The starting design was a 63-residue helical minibinder, modelled with its second, third and fourth helices against a DUF2237 domain-containing protein from Pezizomycotina.

Target sequence: MSKSLNVFKKPLALHSTNPMTGYLRNGYCEVPASDFGNHSVAAEVTEEFLDFTAKQGNDLRPVGLKGGCKWCLCASRWLEAFDAREREPAGEKIVPKIFLNATNEKALGKIELEILKKYAADKEA

Starting binder: NKKEKKIIKLLKGKSDDEIHSIFQNMFKKVKSLKETSALTQFLLSAAKKYKSKKGIKVLFRFL

Computed backbone of the complex, before any changes:
């Protein structure tokens, strides 16, 4: 059980144990002080995102990720995809869906809550 | 190349925690997403080329 808070300031929900994700590899999108990358965004990736982020130098496929896999993304990498969505051929498909209840409140330092909500696959529990 | 061999040599015989500290110190010094991408590509390429499974595993904690 995580002691961290999600974007609603409620206990952070588990994101995924298959694949096992999170900076601490415990399934939670925890962001300890040592996580300079801020892996706060609880996402479900697409093939299009994996292609896009690999082009940016962030190849996640060797980890074993495929479209539909859940992953705790670096907030800046999610935002990079969001910012590029209108210039990329795949458009909105490059922007991963987000699980708000599993997204660490530290994502809010980089991404406004209303933007996260726009891509949410869940609602406040 | 010489840079790739140097980093792989540095990782050889190290524990997962030691490798993590080495990578953390490298990523701590880069200031932009572009620099982060360049470092990531370099480390992944080196680890694949020299078949460093530990290097790859630990690097993924930073992605």
């Amino acid at each position: 059980m995580s002691k961290s808070l999600n974007v609603f300031k409620k206990p952070l929900a588990l994101h995924s144990t298959n694949p096992m994700t999170g900076y601490l590899r415990n399934g939670y999108c925890e962001v300890p002080a040592s996580d300079f990358g801020n892996h706060s965004v609880a996402a479900e990736v697409t093939e299009e995102f994996l292609d896009f982020t690999a082009k940016q130098g962030n190849d996640l496929r060797p980890v074993g990720l495929k479209g539909g896999c859940k992953w705790c993304l670096c907030a800046s990498r999610w935002l990079e995809a969001f910012d590029a969505r209108e210039r990329e051929p795949a458009g909105e498909k490059i922007v991963p869906k987000i699980f708000l209840n599993a997204t660490n409140e530290k994502a809010l330092g980089k991404i406004e809550l209303e933007i996260l909500k726009k891509y949410a696959a869940d609602k406040e529990a | 190349n010489k840079k790739e061999k140097k980093i792989i040599k540095l990782l050889k015989g190290k524990s997962d925690d030691e490798i993590h500290s080495i990578f953390q110190n490298m990523f701590k010094k880069v200031k932009s997403l572009k620099e982060t991408s360049a470092l990531t590509q370099f480390l992944l390429s080196a680890a694949k080329k020299y078949k460093s499974k530990k290097g790859i595993k630990v690097l993924f904690r930073f992605l």

Helix 2 lay along the target loops bearing Y23 and F36, helix 3 ran past target G57 and R77, and helix 4 and the tail reached target R25, H39 and L60 to V63. All structures and binding effects here came from prediction, with none measured at the bench. Each mutant was built on the best design so far, the baseline.

## Mutant 1: K28→Y/L33→K

Binder K28, in helix 2, rested against target F36, while L33, in helix 3, nestled against target S76, R77 and E80. With both changed, the binder was predicted to fall far short of the baseline. It could not be placed reliably on the target, leaving no contacts to interpret.

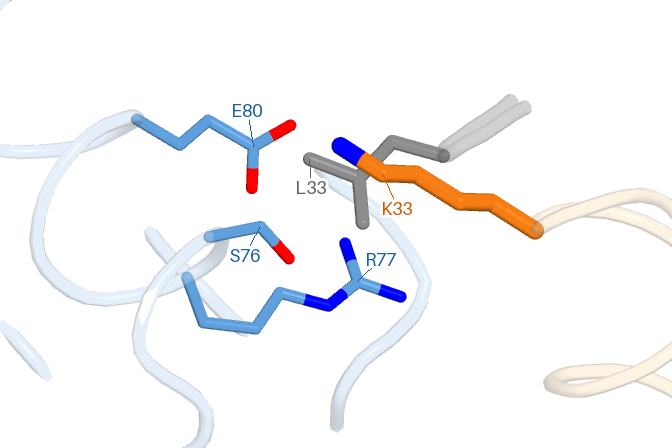
L33→K beside target S76, R77 and E80, with the old side chain gray, the new one orange and target residues blue. Throughout, dashed lines are the polar contacts of just the one model drawn; the description keeps to bonds found in a majority of the models.

## Mutant 2: H20→I/R61→F

Binder H20 hydrogen-bonded to target Y23, and binder R61 to that tyrosine's backbone. The changes made the modelled binder less sticky. F61 leaned on target R25, which I20 only grazed, and binder Q24 traded its contacts with target S34 and F36 for a bond to Y23. Neither new side chain can hydrogen-bond, which probably contributed.

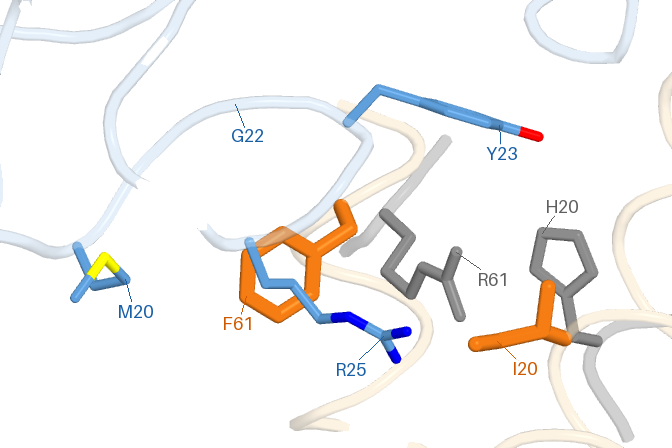
H20→I/R61→F near target Y23 and R25.

## Mutant 3: K28→L/L33→K

Leucine now replaced the lysine against target F36, and lysine again replaced the leucine against target S76, R77 and E80. Calculations indicated that this strongly disfavored complex formation. No dependable pose emerged. Suspicion fell on the recurring K33, which would bring positive charge close to target R77, though it was not isolated.

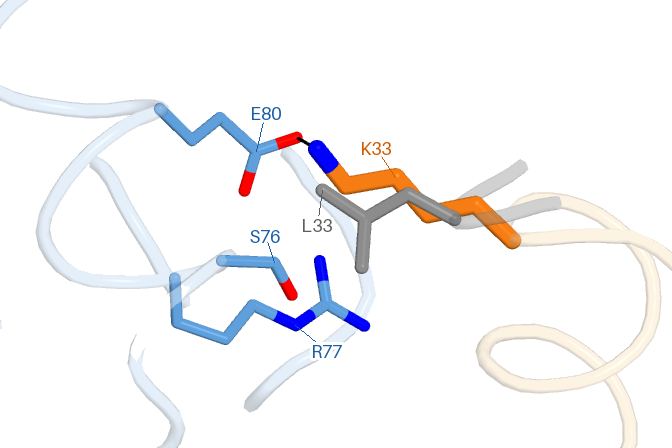
L33→K with target S76, R77 and E80.

## Mutant 4: L33→Q/L63→Y

Here L33, on the target's R77 helix, changed along with the binder's terminal L63, which touched target L60. The mutant was predicted to bind far less readily, and its placement was uncertain. Since glutamine is neutral, losing leucine's nonpolar surface might be harmful even without added charge, although Y63 could also have been responsible.

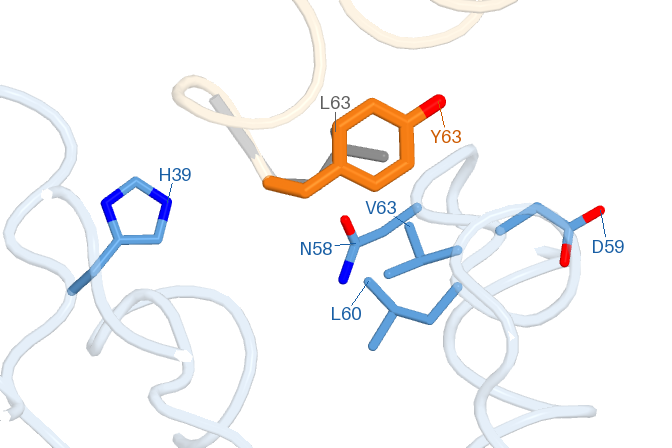
L63→Y near target H39, L60 and V63.

## Mutant 5: K48→L

Binder K48, in helix 3, just brushed target P62. With leucine there, the predicted association improved, and this became the baseline. Both L48 and binder L44 now settled against the proline, whose nonpolar ring plausibly preferred an uncharged neighbor.

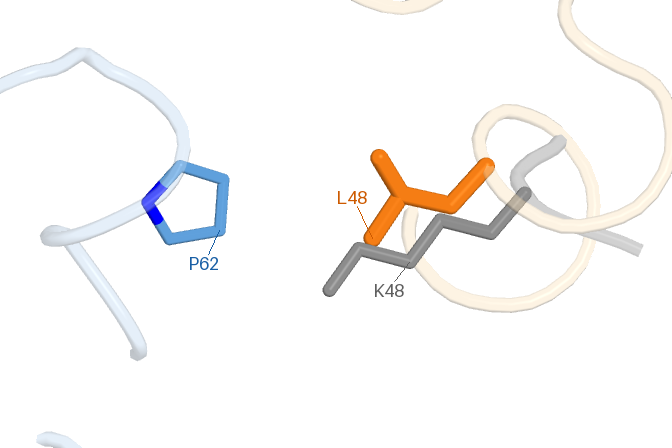
K48→L beside target P62.

## Mutant 6: H20→F/Q41→R

Binder H20 hydrogen-bonded to target Y23, and Q41 lay against target G57. The model estimated that the pair boosted binding, and both were carried forward. F20 packed against the tyrosine, while R41 kept the G57 contact and bonded to the backbone of target K55; binder S37 slipped off G57. Aromatic packing, arginine's reach to a backbone carbonyl, or both could explain the gain.

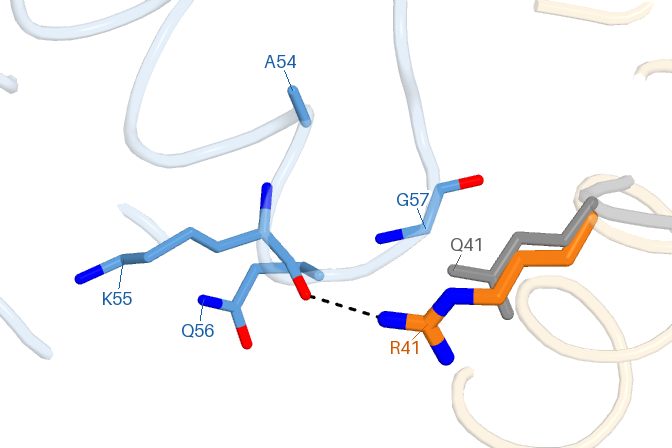
Q41→R alongside target A54, K55, Q56 and G57.

## Mutant 7: T36→R/F60→A

Binder T36 skimmed target R77. Binder F60, in helix 4, covered target L60, P62 and V63, its backbone bonding to target R25. The mutant was predicted to outperform the baseline by a wide margin, and replaced it.

A60 lost the R25 bond but sat against target V63 and W71, while binder L44 gained contact with target D59, and binder I56 with V63. R36 only brushed target F36, G37, H39 and R77. Removing the bulky ring may have let the helices seat better, but the two changes were not tested separately.

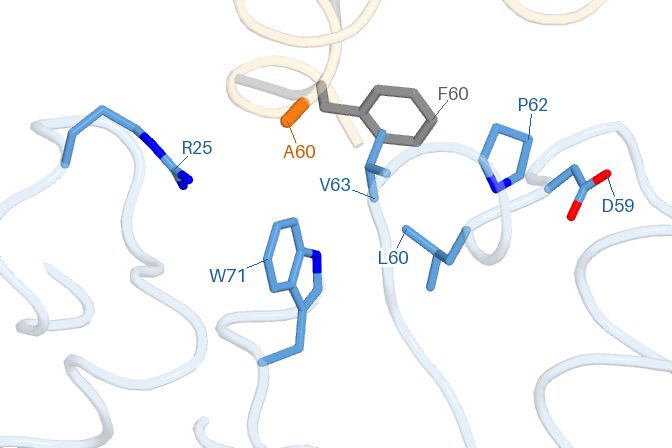
F60→A among target R25, L60, P62, V63 and W71.

## Mutant 8: T40→L/I56→F

Binder T40 lightly touched target G57 and N58, and I56 rested on target V63. These changes rendered the binder less sticky in the prediction. L40 made only glancing contacts. F56 reached target P62 and V63, but binder L44 lost target D59 and P62, and binder A60 lost V63 while regaining its R25 bond. The added bulk may have displaced its neighbors.

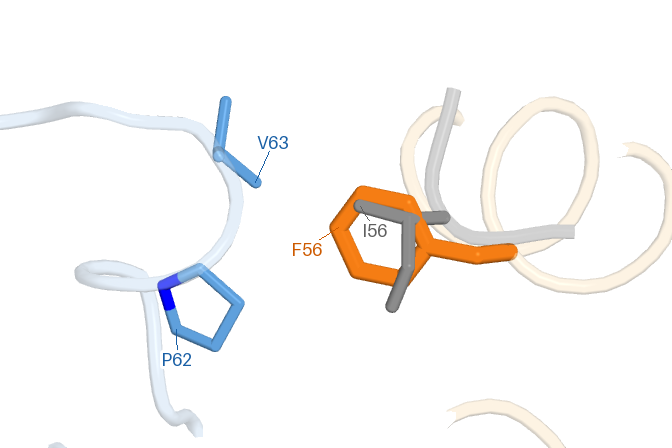
I56→F beside target P62 and V63.

## Mutant 9: F62→Y

Binder F62 bonded through its backbone to target H39. Tyrosine was calculated to be roughly neutral for complex formation and was not kept. Y62 grazed target H39 and C74, while binder T40 gained a bond to the backbone of target G57, perhaps offsetting the lost one.

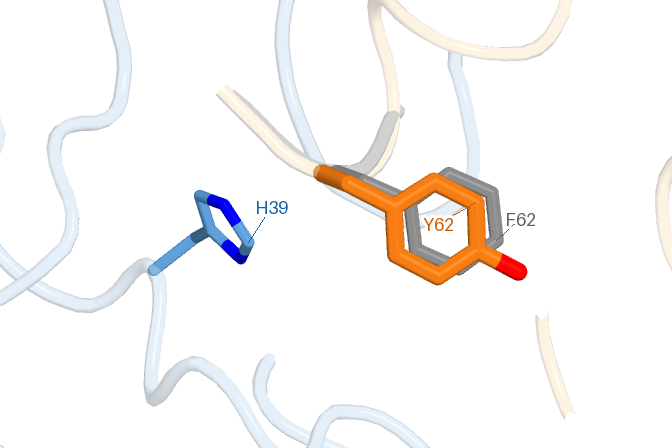
F62→Y next to target H39.

## Mutant 10: I56→L

Binder I56, against target V63, was exchanged for its isomer. The mutant was expected to bind much as before, so isoleucine stayed. L56 only skimmed target P62 and V63, suggesting that snug packing here was dispensable.

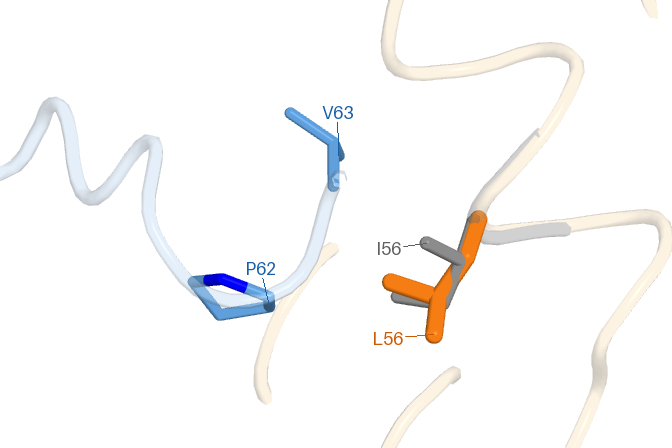
I56→L near target P62 and V63.

## Mutant 11: T40→H/R41→H

Binder T40 brushed target G57 and N58, while R41 touched G57 and bonded to the target's K55 backbone. With the histidines, the predicted association deteriorated sharply. H40 bonded to target N58 and the G57 and D59 backbones, and binder S37 regained G57, but H41 scarcely reached that glycine. Losing arginine's bond may have mattered, yet the contacts did not explain so large a drop.

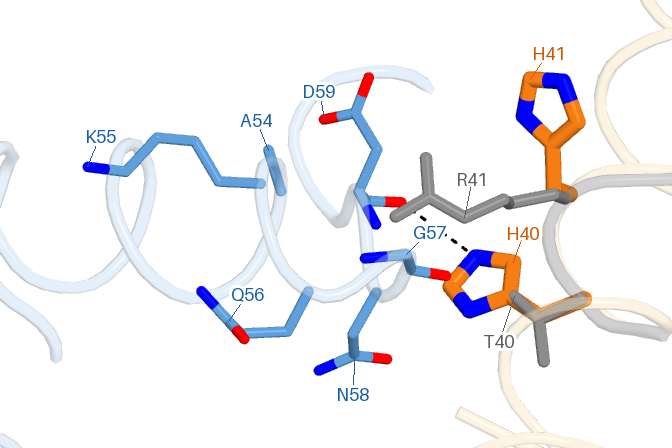
T40→H/R41→H along target A54 to D59.

## Mutant 12: K28→R/S37→A

Binder K28 lay on target F36, and S37 hydrogen-bonded to target R77 and the Q56 backbone. The model estimated that the changes diminished binding. R28 preserved the F36 contact, whereas A37 merely rested against target G57. Loss of the serine hydroxyl was therefore the likelier cause.

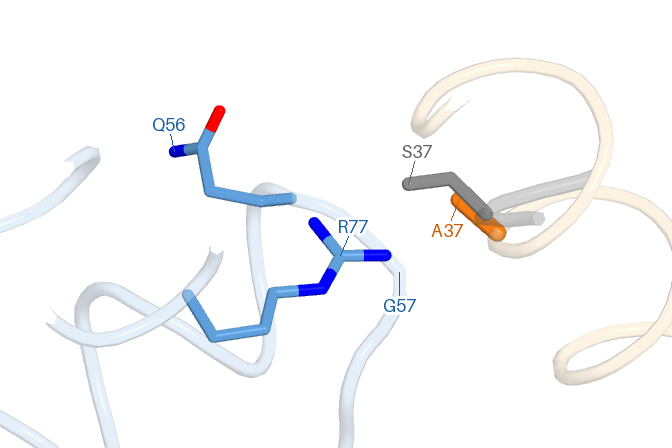
S37→A among target Q56, G57 and R77.

## Mutant 13: L33→R/F62→K

Binder L33 sat against target S76, R77 and E80, and the F62 backbone bonded to target H39. This mutant was computed to perform far below the baseline, with no trustworthy binding arrangement. That fitted a dislike of polar side chains at position 33, though K62 may have shared the blame.

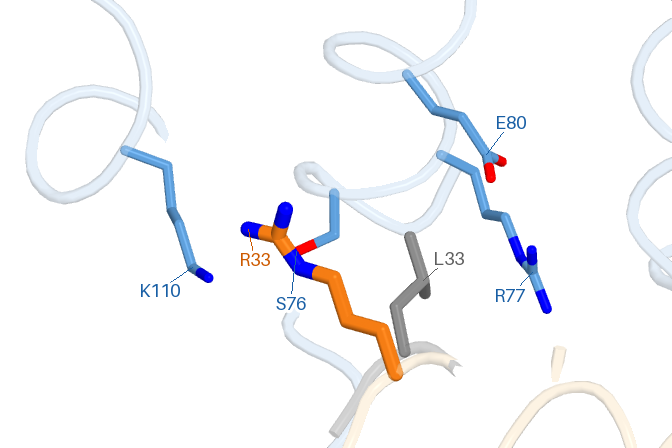
L33→R near target S76, R77 and E80, with the mutant laid onto the earlier design's pose.

## Mutant 14: L33→G/R36→K

Binder L33 contacted the target's R77 helix, while R36 loosely met target F36, G37, H39 and R77. The pair left the modelled binder less sticky. G33 had no lasting contact, K36 sat near the like charge of R77, and binder F62 lost its H39 bond. Lost packing and repulsion were both plausible causes.

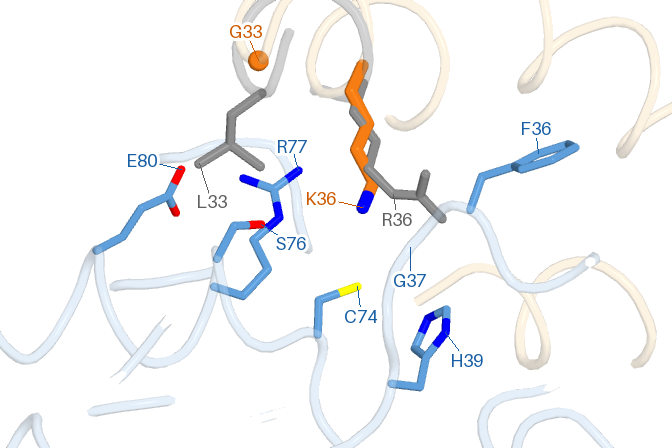
L33→G/R36→K near target F36, H39, S76, R77 and E80.

## Mutant 15: F27→T/L44→F

Binder F27 grazed target F36, and L44 lay against target D59 and P62. Calculations indicated that the changes heavily disfavored the complex. T27 still grazed F36, while F44 shifted to target P62 and V63. Binder Q24 lost target S34 and F36, and binder L33 lost target R77, although binder R36 and A60 gained contacts. Either change might have disturbed how the helices sat.

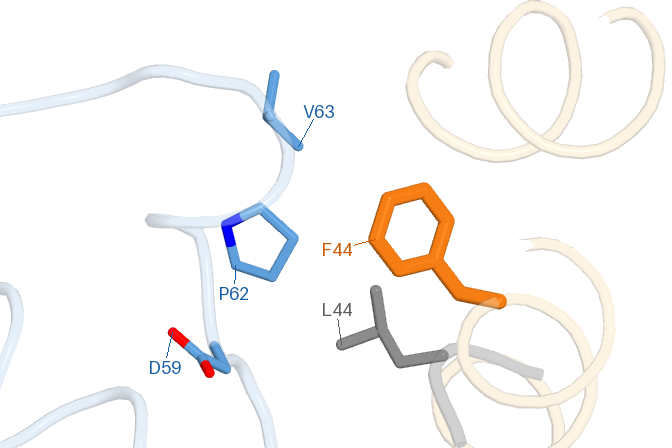
L44→F beside target D59, P62 and V63.

## Mutant 16: L44→M

The leucine against target D59 and P62 became methionine. The binder was predicted to bind about as readily, and leucine was retained. M44 kept only P62, suggesting that a flexible nonpolar chain on the proline sufficed.

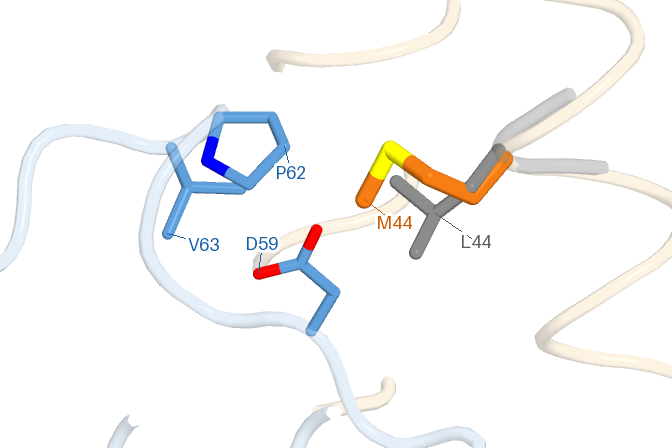
L44→M beside target D59, P62 and V63.

## Mutant 17: L48→A

Binder L48 rested on target P62. With alanine, the computed association seemed to hold, and the baseline stood. A48 made no persistent contact, so the earlier gain may have owed more to removing lysine than to adding leucine, or later changes may have made this contact redundant.

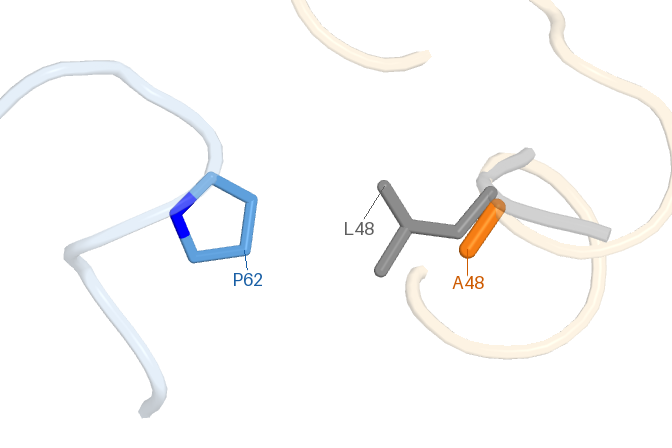
L48→A next to target P62.

## Mutant 18: F27→Y/L33→V

Binder F27 lightly met target F36, and L33 fitted against target S76, R77 and E80. The model estimated that the pair weakened binding. Y27 had no stable contact, V33 only skimmed leucine's partners, and binder F62 lost its bond to target H39. Valine was probably too short, and suits helices less well, though Y27 could have contributed.

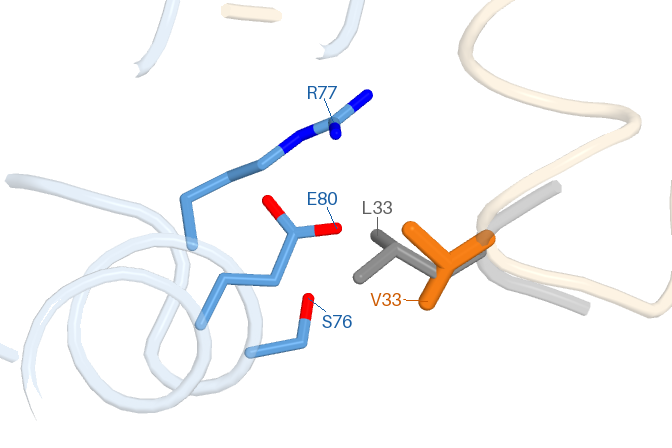
L33→V with target S76, R77 and E80.

## The final design and what the target wants

The best design was mutant 7, carrying H20→F/T36→R/Q41→R/K48→L/F60→A. It was predicted to bind far better than the start, with a confidently modelled interface.

Final binder: NKKEKKIIKLLKGKSDDEIFSIFQNMFKKVKSLKERSALTRFLLSAALKYKSKKGIKVLARFL

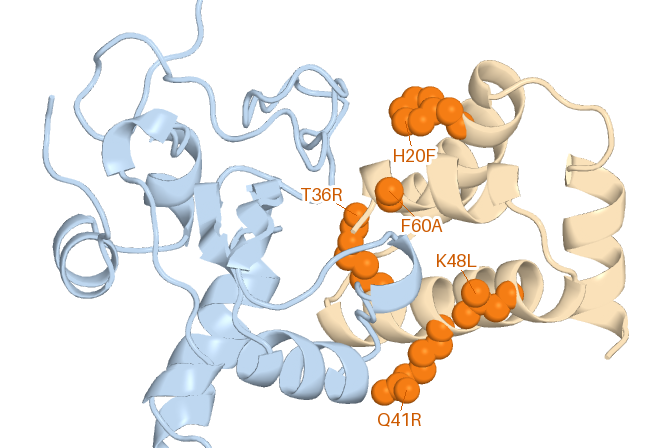
The final complex, with the target pale blue, the binder pale orange and side chains that differ from the start as orange spheres.

Along binder helix 3, the predictions favored leucine at 33 against target S76, R77 and E80, a small hydroxyl at 37 bridging target Q56 and R77, and arginine at 41 reaching the target's K55 backbone. Every mutant lacking L33 fared worse, most severely with polar replacements, although each carried a second change.

Around target P62, V63 and W71, they favored modest nonpolar side chains: leucine or methionine at binder position 44, leucine or alanine at 48, isoleucine or leucine at 56, and alanine at 60, which arrived with R36. Near target Y23 and F36, the favored binder offered an aromatic ring at 20, hydrogen bonds from Q24 and R61, and a long side chain at 28, while its F62 backbone and L63 held target H39 and L60.

The predictions argued against lysine near target R77, phenylalanine at binder positions 44, 56 or 60, and giving up the hydrogen bonds of binder S37, R41 or R61, with the caution that all these lessons came from paired changes.